Engineer: The target is a mobilization protein from Chroococcales, or possibly one domain of it: MIKKDKSSTKKTEIVIVRVTLQEKKRLNQKALRGGTNVSEWIRRTALDKELPTPKSDRQLYANLLLIYDSLKTLRLQVKDESEEAYKNLDLIQSLLKTMIQRFLNH

The starting design is an 81-residue minibinder: SDDDDELRRLVSAALSRADDAADSLKKVKNSAIKRSLYNIYVALGGGPGGFDDLDLDEVRDLIKSILDEAYDHVKSIRRSR

Predicted complex (target, then binder):
């Protein structure tokens, strides 16, 4: 078990991250909902989350298939409950099918 | 000449429809549908939040991230040709 070494030392270092206007707006909203400022929200979230590793072709393909199959099921579940959701999911599923076919043909 | 333009249009359309789907799904109160969305979120590697904490905006963003990665991957393959 790795010992958790938490120091109460002052925060003395700065990391600068450039974001789009929309990203800044979303970060401000997330920090507000969490009852904190943007800097602290980013720090806590980034330190608590493992960095994504580059995905292999196999992993990307598997993720696309999972989304496709899941949306197919979800589309059937909403069919009698929301025509709007049904149509939106149907369009996404069609686009995903095309993307998956392009992966297979490469 | 540009299959990249066609793929870019497909990705953009899928991202836009993901926003529309999330908005329309927020209006649906069926717990089986919420369960299905939670199962998708977890299967795609979503955060540790529980079923009651499910945020449809986070599910949408995770799916959009996967679509963006697929686009970048296809673009990378075509560039190396």
């Amino acid at each position: 078990m790795i010992k958790k070494d938490k120091s109460s030392t002052k925060k003395t270092e700065i990391v600068i991250v450039r974001v789009t206007l929309q990203e800044k707006k979303r970060l401000n909203q997330k920090a507000l909902r969490g009852g904190t400022n943007v800097s602290e929200w980013i720090r806590r979230t980034a330190l608590d989350k493992e960095l994504p590793t580059p995905k292999s072709d196999r992993q990307l393909y598997a993720n696309l298939l999972l989304i496709y199959d899941s949306l197919k099921t979800l589309r059937l579940q909403v069919k009698d409950e929301s025509e709007e959701a049904y149509k939106n999911l149907d369009l996404i599923q069609s686009l995903l099918k095309t993307m998956i076919q392009r992966f297979l043909n490469h | 000449s540009d299959d990249d333009d066609e793929l870019r249009r497909l990705v953009s359309a899928a991202l836009s429809r993901a926003d529309d789907a999330a908005d329309s799904l927020k209006k649906v109160k069926n717990s089986a549908i919420k369960r299905s969305l939670y199962n998708i979120y977890v299967a795609l590697g979503g955060g540790p939040g529980g079923f009651d904490d499910l945020d449809l905006d986070e599910v949408r963003d995770l799916i959009k991230s996967i679509l963006d990665e697929a686009y970048d991957h296809v673009k990378s393959i075509r560039r190396s040709r």

How does it sit on the target?

Analyst: It has three helices, but no reliable placement against the target. All structures and binding effects here are computed predictions, not experimental findings.

Engineer: What does D20T+R60D do, in binder helices 1 and 3?

Analyst: The pair is predicted to diminish binding. The binder's placement is uncertain before and after, so contacts can't explain why. The starting design stays.

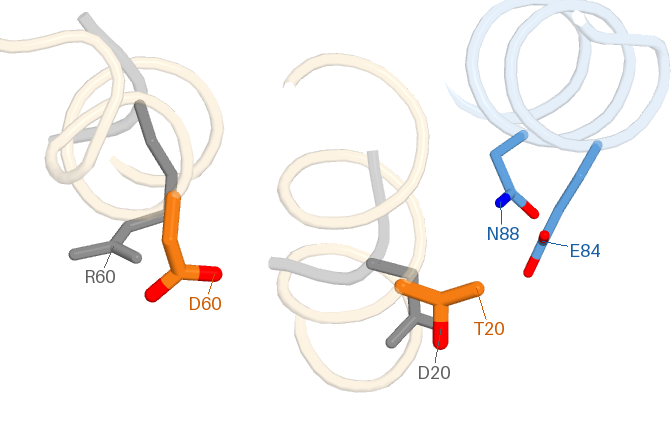
D20T+R60D near target E84 and N88, with the old binder overlaid on the new pose, old side chains gray, new ones orange and target residues blue. These views use one predicted model apiece and draw its polar contacts as dashes; the text counts only contacts that most of the models share.

Engineer: And A18F, in helix 1?

Analyst: It is predicted to boost binding greatly. The binder now takes a defined position, with F18 resting against target I92. The large ring plausibly reaches a hydrophobic surface that alanine is too short to cover. This becomes the best design so far.

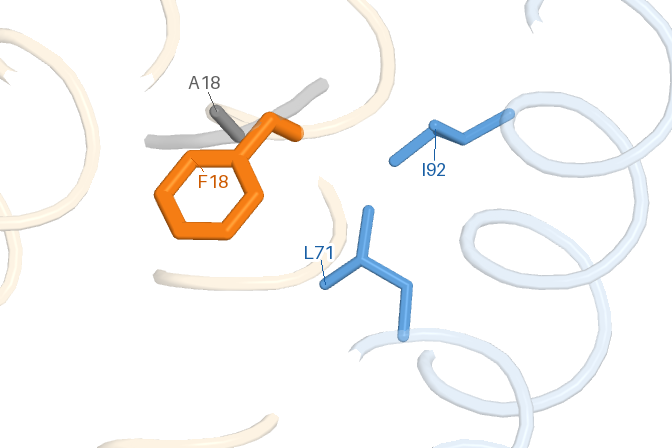
A18F with target L71 and I92.

Engineer: What about adding Y71L+V74Q in helix 3?

Analyst: Together they are predicted to boost binding, and both carry forward. Binder position 71 has no consistent target contact either way, while Q74 lies against target F103 as the valine does. Binder L7 gains target R102, but binder V11 and L67 lose target M99, and binder D57 loses target R26. These shifts don't clearly explain the gain, and neither swap can be credited alone.

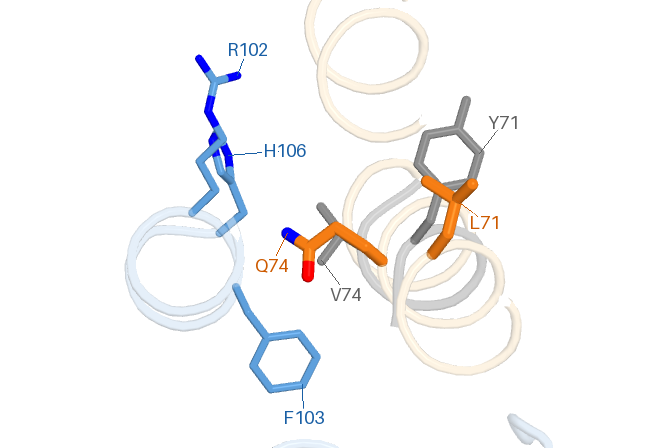
Y71L+V74Q with target R102, F103 and H106.

Engineer: How does I66D fare, on the same helix?

Analyst: That swap is predicted to diminish binding sharply, so I66 stays. Isoleucine nestles against target N63 and I67, whereas aspartate only grazes them and K55. A charge probably suits this partly hydrophobic patch poorly. Binder N30, I40 and L44 also lose packing, and a new salt bridge from binder D53 to target R33 apparently can't compensate.

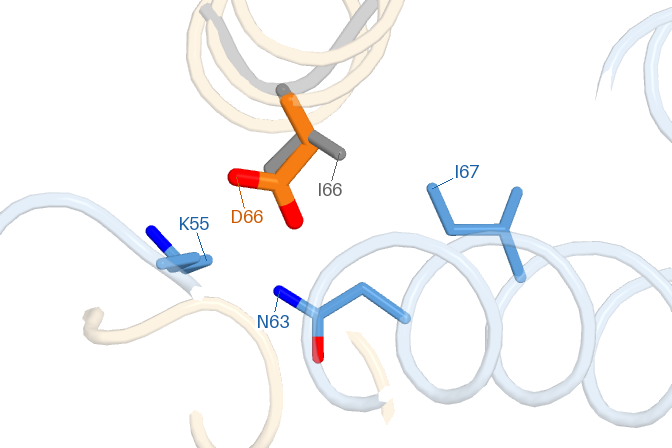
I66D with target K55, N63 and I67, the old binder overlaid on the new pose.

Engineer: And L37F, in helix 2?

Analyst: It is predicted to diminish binding greatly and is dropped. Both side chains meet target L74, but with the ring present, binder I40 loses that residue and binder L10 loses target M99. Despite gains elsewhere, including a hydrogen bond from binder R17 to target N88, the extra bulk may disturb the fit.

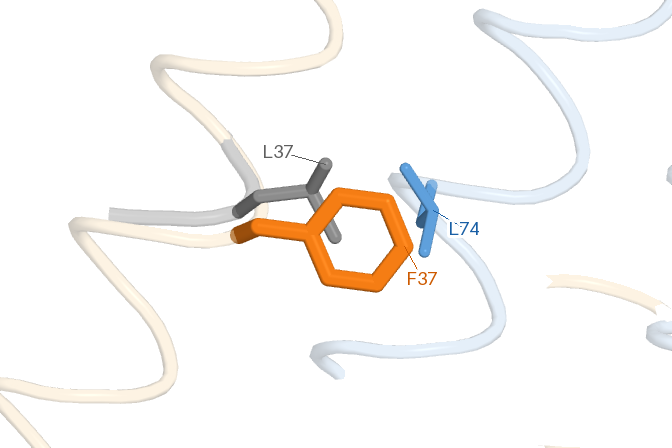
An overlay of L37F beside target L74.

Engineer: What happens with N30D, in the loop between helices 1 and 2?

Analyst: This design is predicted to diminish binding substantially. Binder N30 touches target E81 and hydrogen-bonds to it. Aspartate has a similar shape, but lacks the amide donor and puts a negative charge beside the glutamate. Repulsion is a likely cause, and N30 is kept.

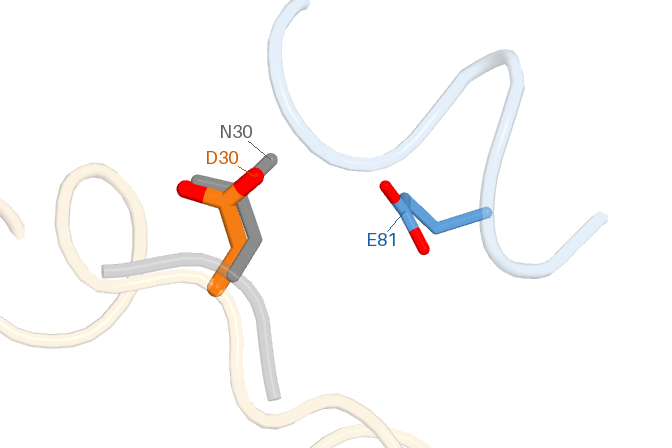
An overlay of N30D beside target E81.

Engineer: And V28N, in that loop?

Analyst: It is predicted to diminish binding markedly, so valine remains. V28 brushes target E81 and S82, while asparagine brushes only E81. That small difference hardly explains the result. Other shifts may matter: binder N30 and I63 lose packing against target E81 and I67 respectively, and binder R78 approaches the similarly charged target R102.

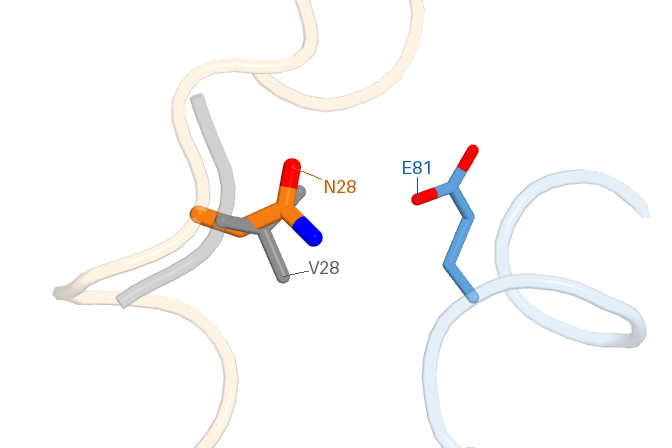
An overlay of V28N beside target E81.

Engineer: What does H73F do in helix 3?

Analyst: The swap is predicted to diminish binding strongly and is set aside. Histidine fits against target D57, L60 and F103, and hydrogen-bonds to D57. Phenylalanine still touches D57 and L60, but loses the bond and F103. This suggests the site prefers a ring with a polar edge for the aspartate.

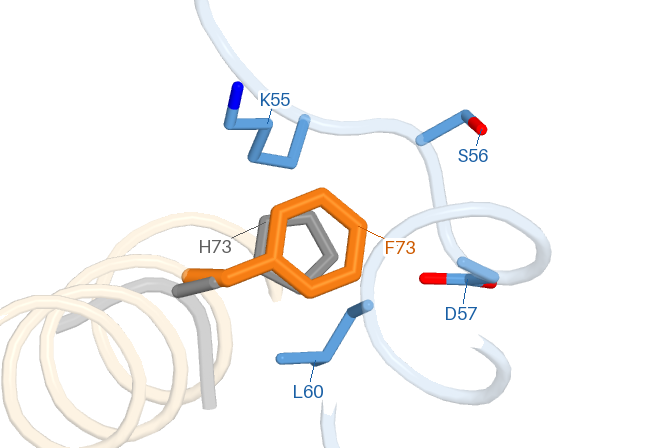
An overlay of H73F with target K55, S56, D57 and L60.

Engineer: How about I33R, in helix 2?

Analyst: Arginine is predicted to diminish binding greatly, so I33 stays. Isoleucine covers target Q77, V78 and E81. Arginine forms a salt bridge with E81 and a hydrogen bond to the Q77 backbone, but gives up packing against Q77 and V78. Binder N30 also loses its hold on E81, so the new salt bridge may displace something more useful.

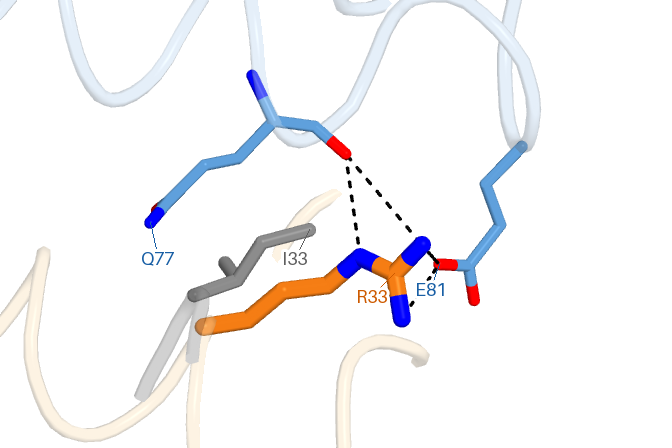
An overlay of I33R with target Q77 and E81.

Engineer: And A70L, in helix 3?

Analyst: This one is predicted to boost binding. Alanine reaches only target L64, while leucine also reaches M99 and F103, probably filling the hydrophobic space between them. Binder V11 regains target M99, and binder D3 makes a backbone hydrogen bond to target R102, although binder L7 and Q74 lose their contacts. A70L joins A18F+Y71L+V74Q in the best design so far.

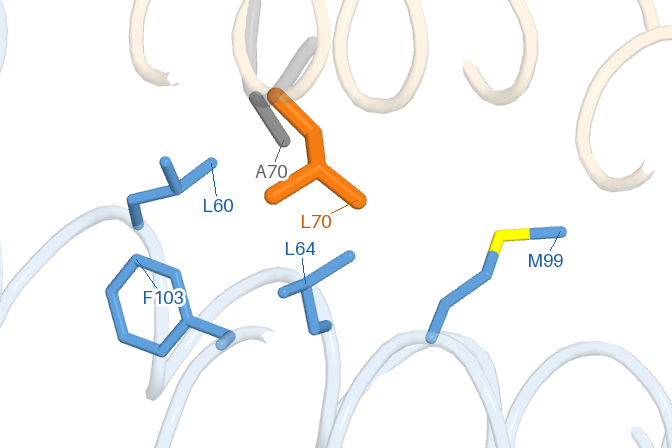
An overlay of A70L with target L60, L64, M99 and F103.

Engineer: What does I66V do to that design?

Analyst: Predicted binding is essentially unchanged, and I66 is retained. Valine keeps target N63 and I67 and adds L64. Set beside the aspartate result, this suggests that hydrophobic character matters more here than exact length.

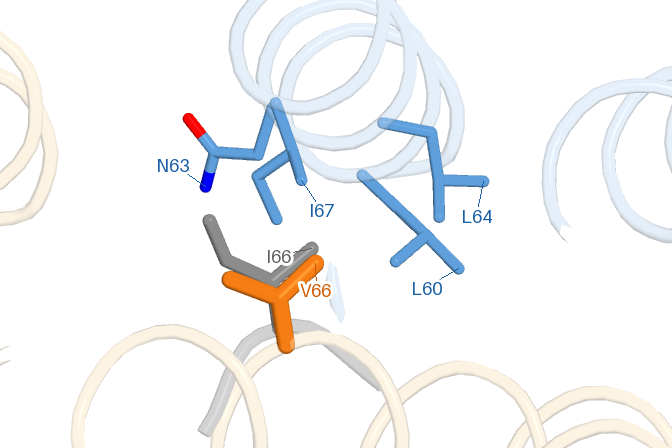
I66V with target L60, N63, L64 and I67.

Engineer: And I77L, toward the end of helix 3?

Analyst: It is predicted to leave binding about the same, so it isn't adopted. Either side chain leans on target H106, which seems indifferent to where the chain branches.

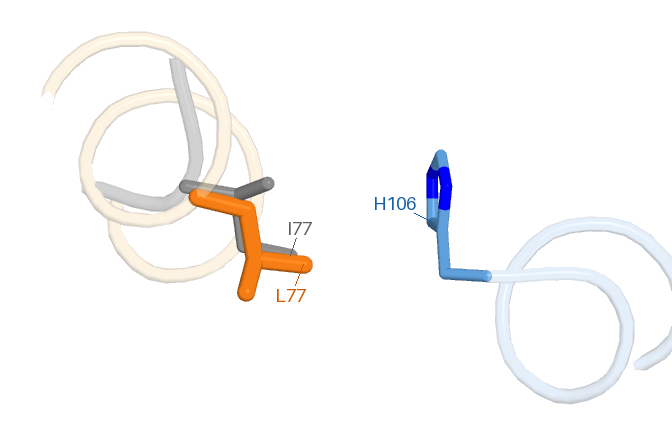
I77L beside target H106.

Engineer: What about E69Y, also in helix 3?

Analyst: Tyrosine is predicted to diminish binding steeply. Binder E69 lies along target K55 and forms a salt bridge with it. Tyrosine touches target P54 and L60 instead, and among other shifts, binder H73 loses target F103. The new contacts probably can't replace the charge pair, and E69 stays.

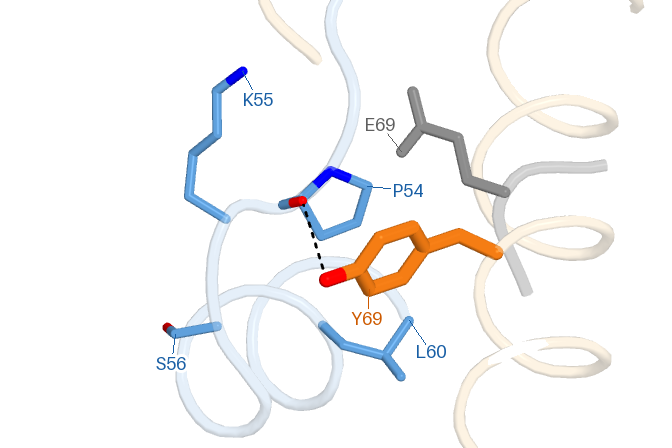
E69Y with target P54, K55, S56 and L60.

Engineer: How does I33V+E58A fare, in helices 2 and 3?

Analyst: Predicted binding holds about level, and neither swap carries forward. Valine keeps target Q77 and V78 but loses E81, and binder L7 picks up target M99. Binder position 58 makes no lasting contact in either form. Valine may be tolerated because, unlike arginine, it preserves the nonpolar fit and binder N30's hydrogen bond, though the pairing obscures its own effect.

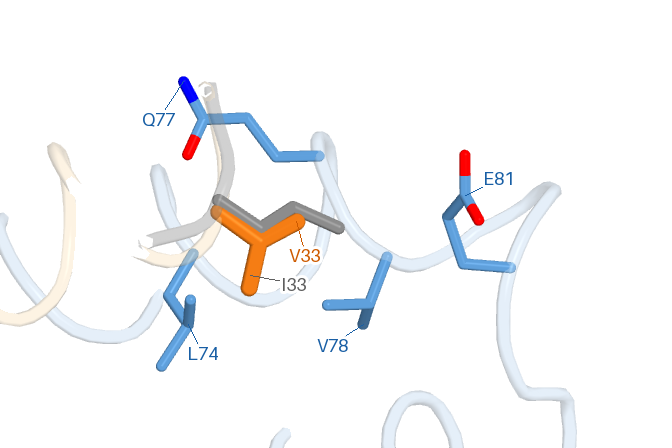
I33V with target L74, Q77, V78 and E81.

Engineer: And K26S, in helix 1?

Analyst: It makes no appreciable difference to predicted binding, so K26 remains. Neither residue consistently meets the target, which fits that result.

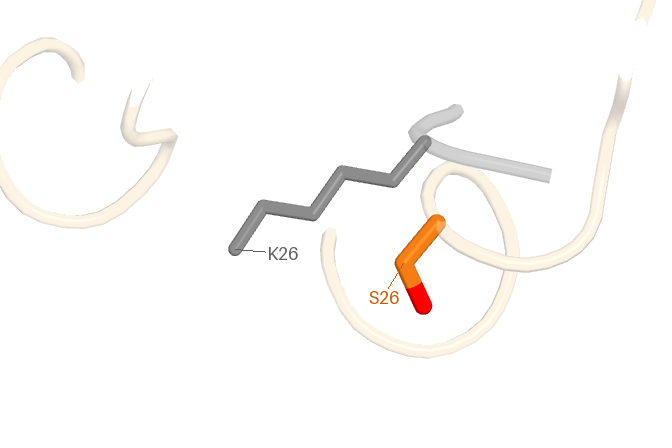
K26S, with no target residue near enough to be drawn.

Engineer: What about D3S, near the binder's N-terminus?

Analyst: Binding is predicted to stay much the same, and D3 is kept. Serine preserves the backbone hydrogen bond to target R102 and adds another hydrogen bond to it. Such a bond may gain little when water can serve the same partners.

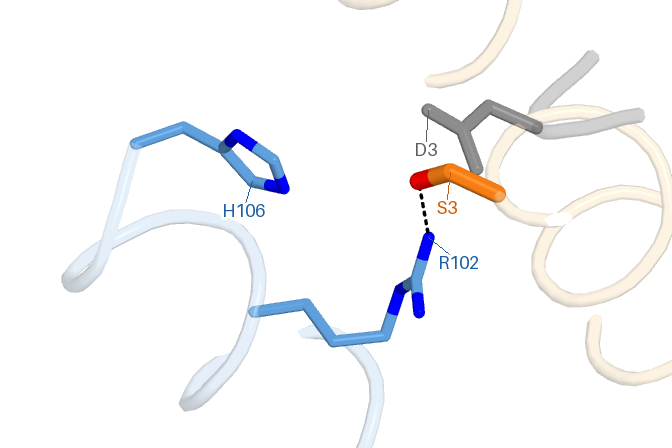
D3S with target R102 and H106.

Engineer: Which design is best overall?

Analyst: The one carrying A18F+A70L+Y71L+V74Q, which is predicted to boost binding greatly over the start and has a confidently modelled interface: SDDDDELRRLVSAALSRFDDAADSLKKVKNSAIKRSLYNIYVALGGGPGGFDDLDLDEVRDLIKSILDELLDHQKSIRRSR

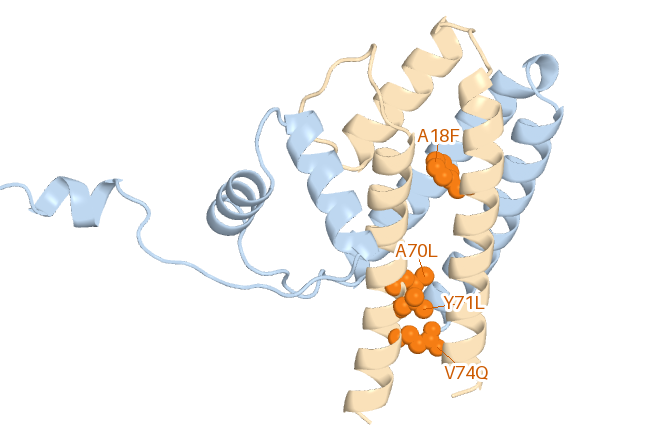
The whole final complex, with the target pale blue, the binder pale orange and side chains that differ from the start as orange spheres.

Engineer: So what does this target want from a binder?

Analyst: The predictions favor hydrophobic side chains sized to fit the target's helices. Binder F18 on target I92, and binder L70 among target L64, M99 and F103, are the clearest gains. Binder positions 33 and 66 suit isoleucine or valine, against target V78 and I67 respectively. Position 37 suits leucine against target L74, and position 77 accepts isoleucine or leucine against target H106.

Around those, the predictions favor matched polar partners: binder N30 with target E81, binder E69 with target K55, and binder H73 with target D57. They disfavor aspartate at binder 30 or 66, arginine at 33, asparagine at 28, phenylalanine at 37 or 73, and tyrosine at 69. A larger side chain seems to help where it replaces alanine facing hydrophobic surface, and to hurt where it breaks an existing polar pair or disturbs a neighbor's fit.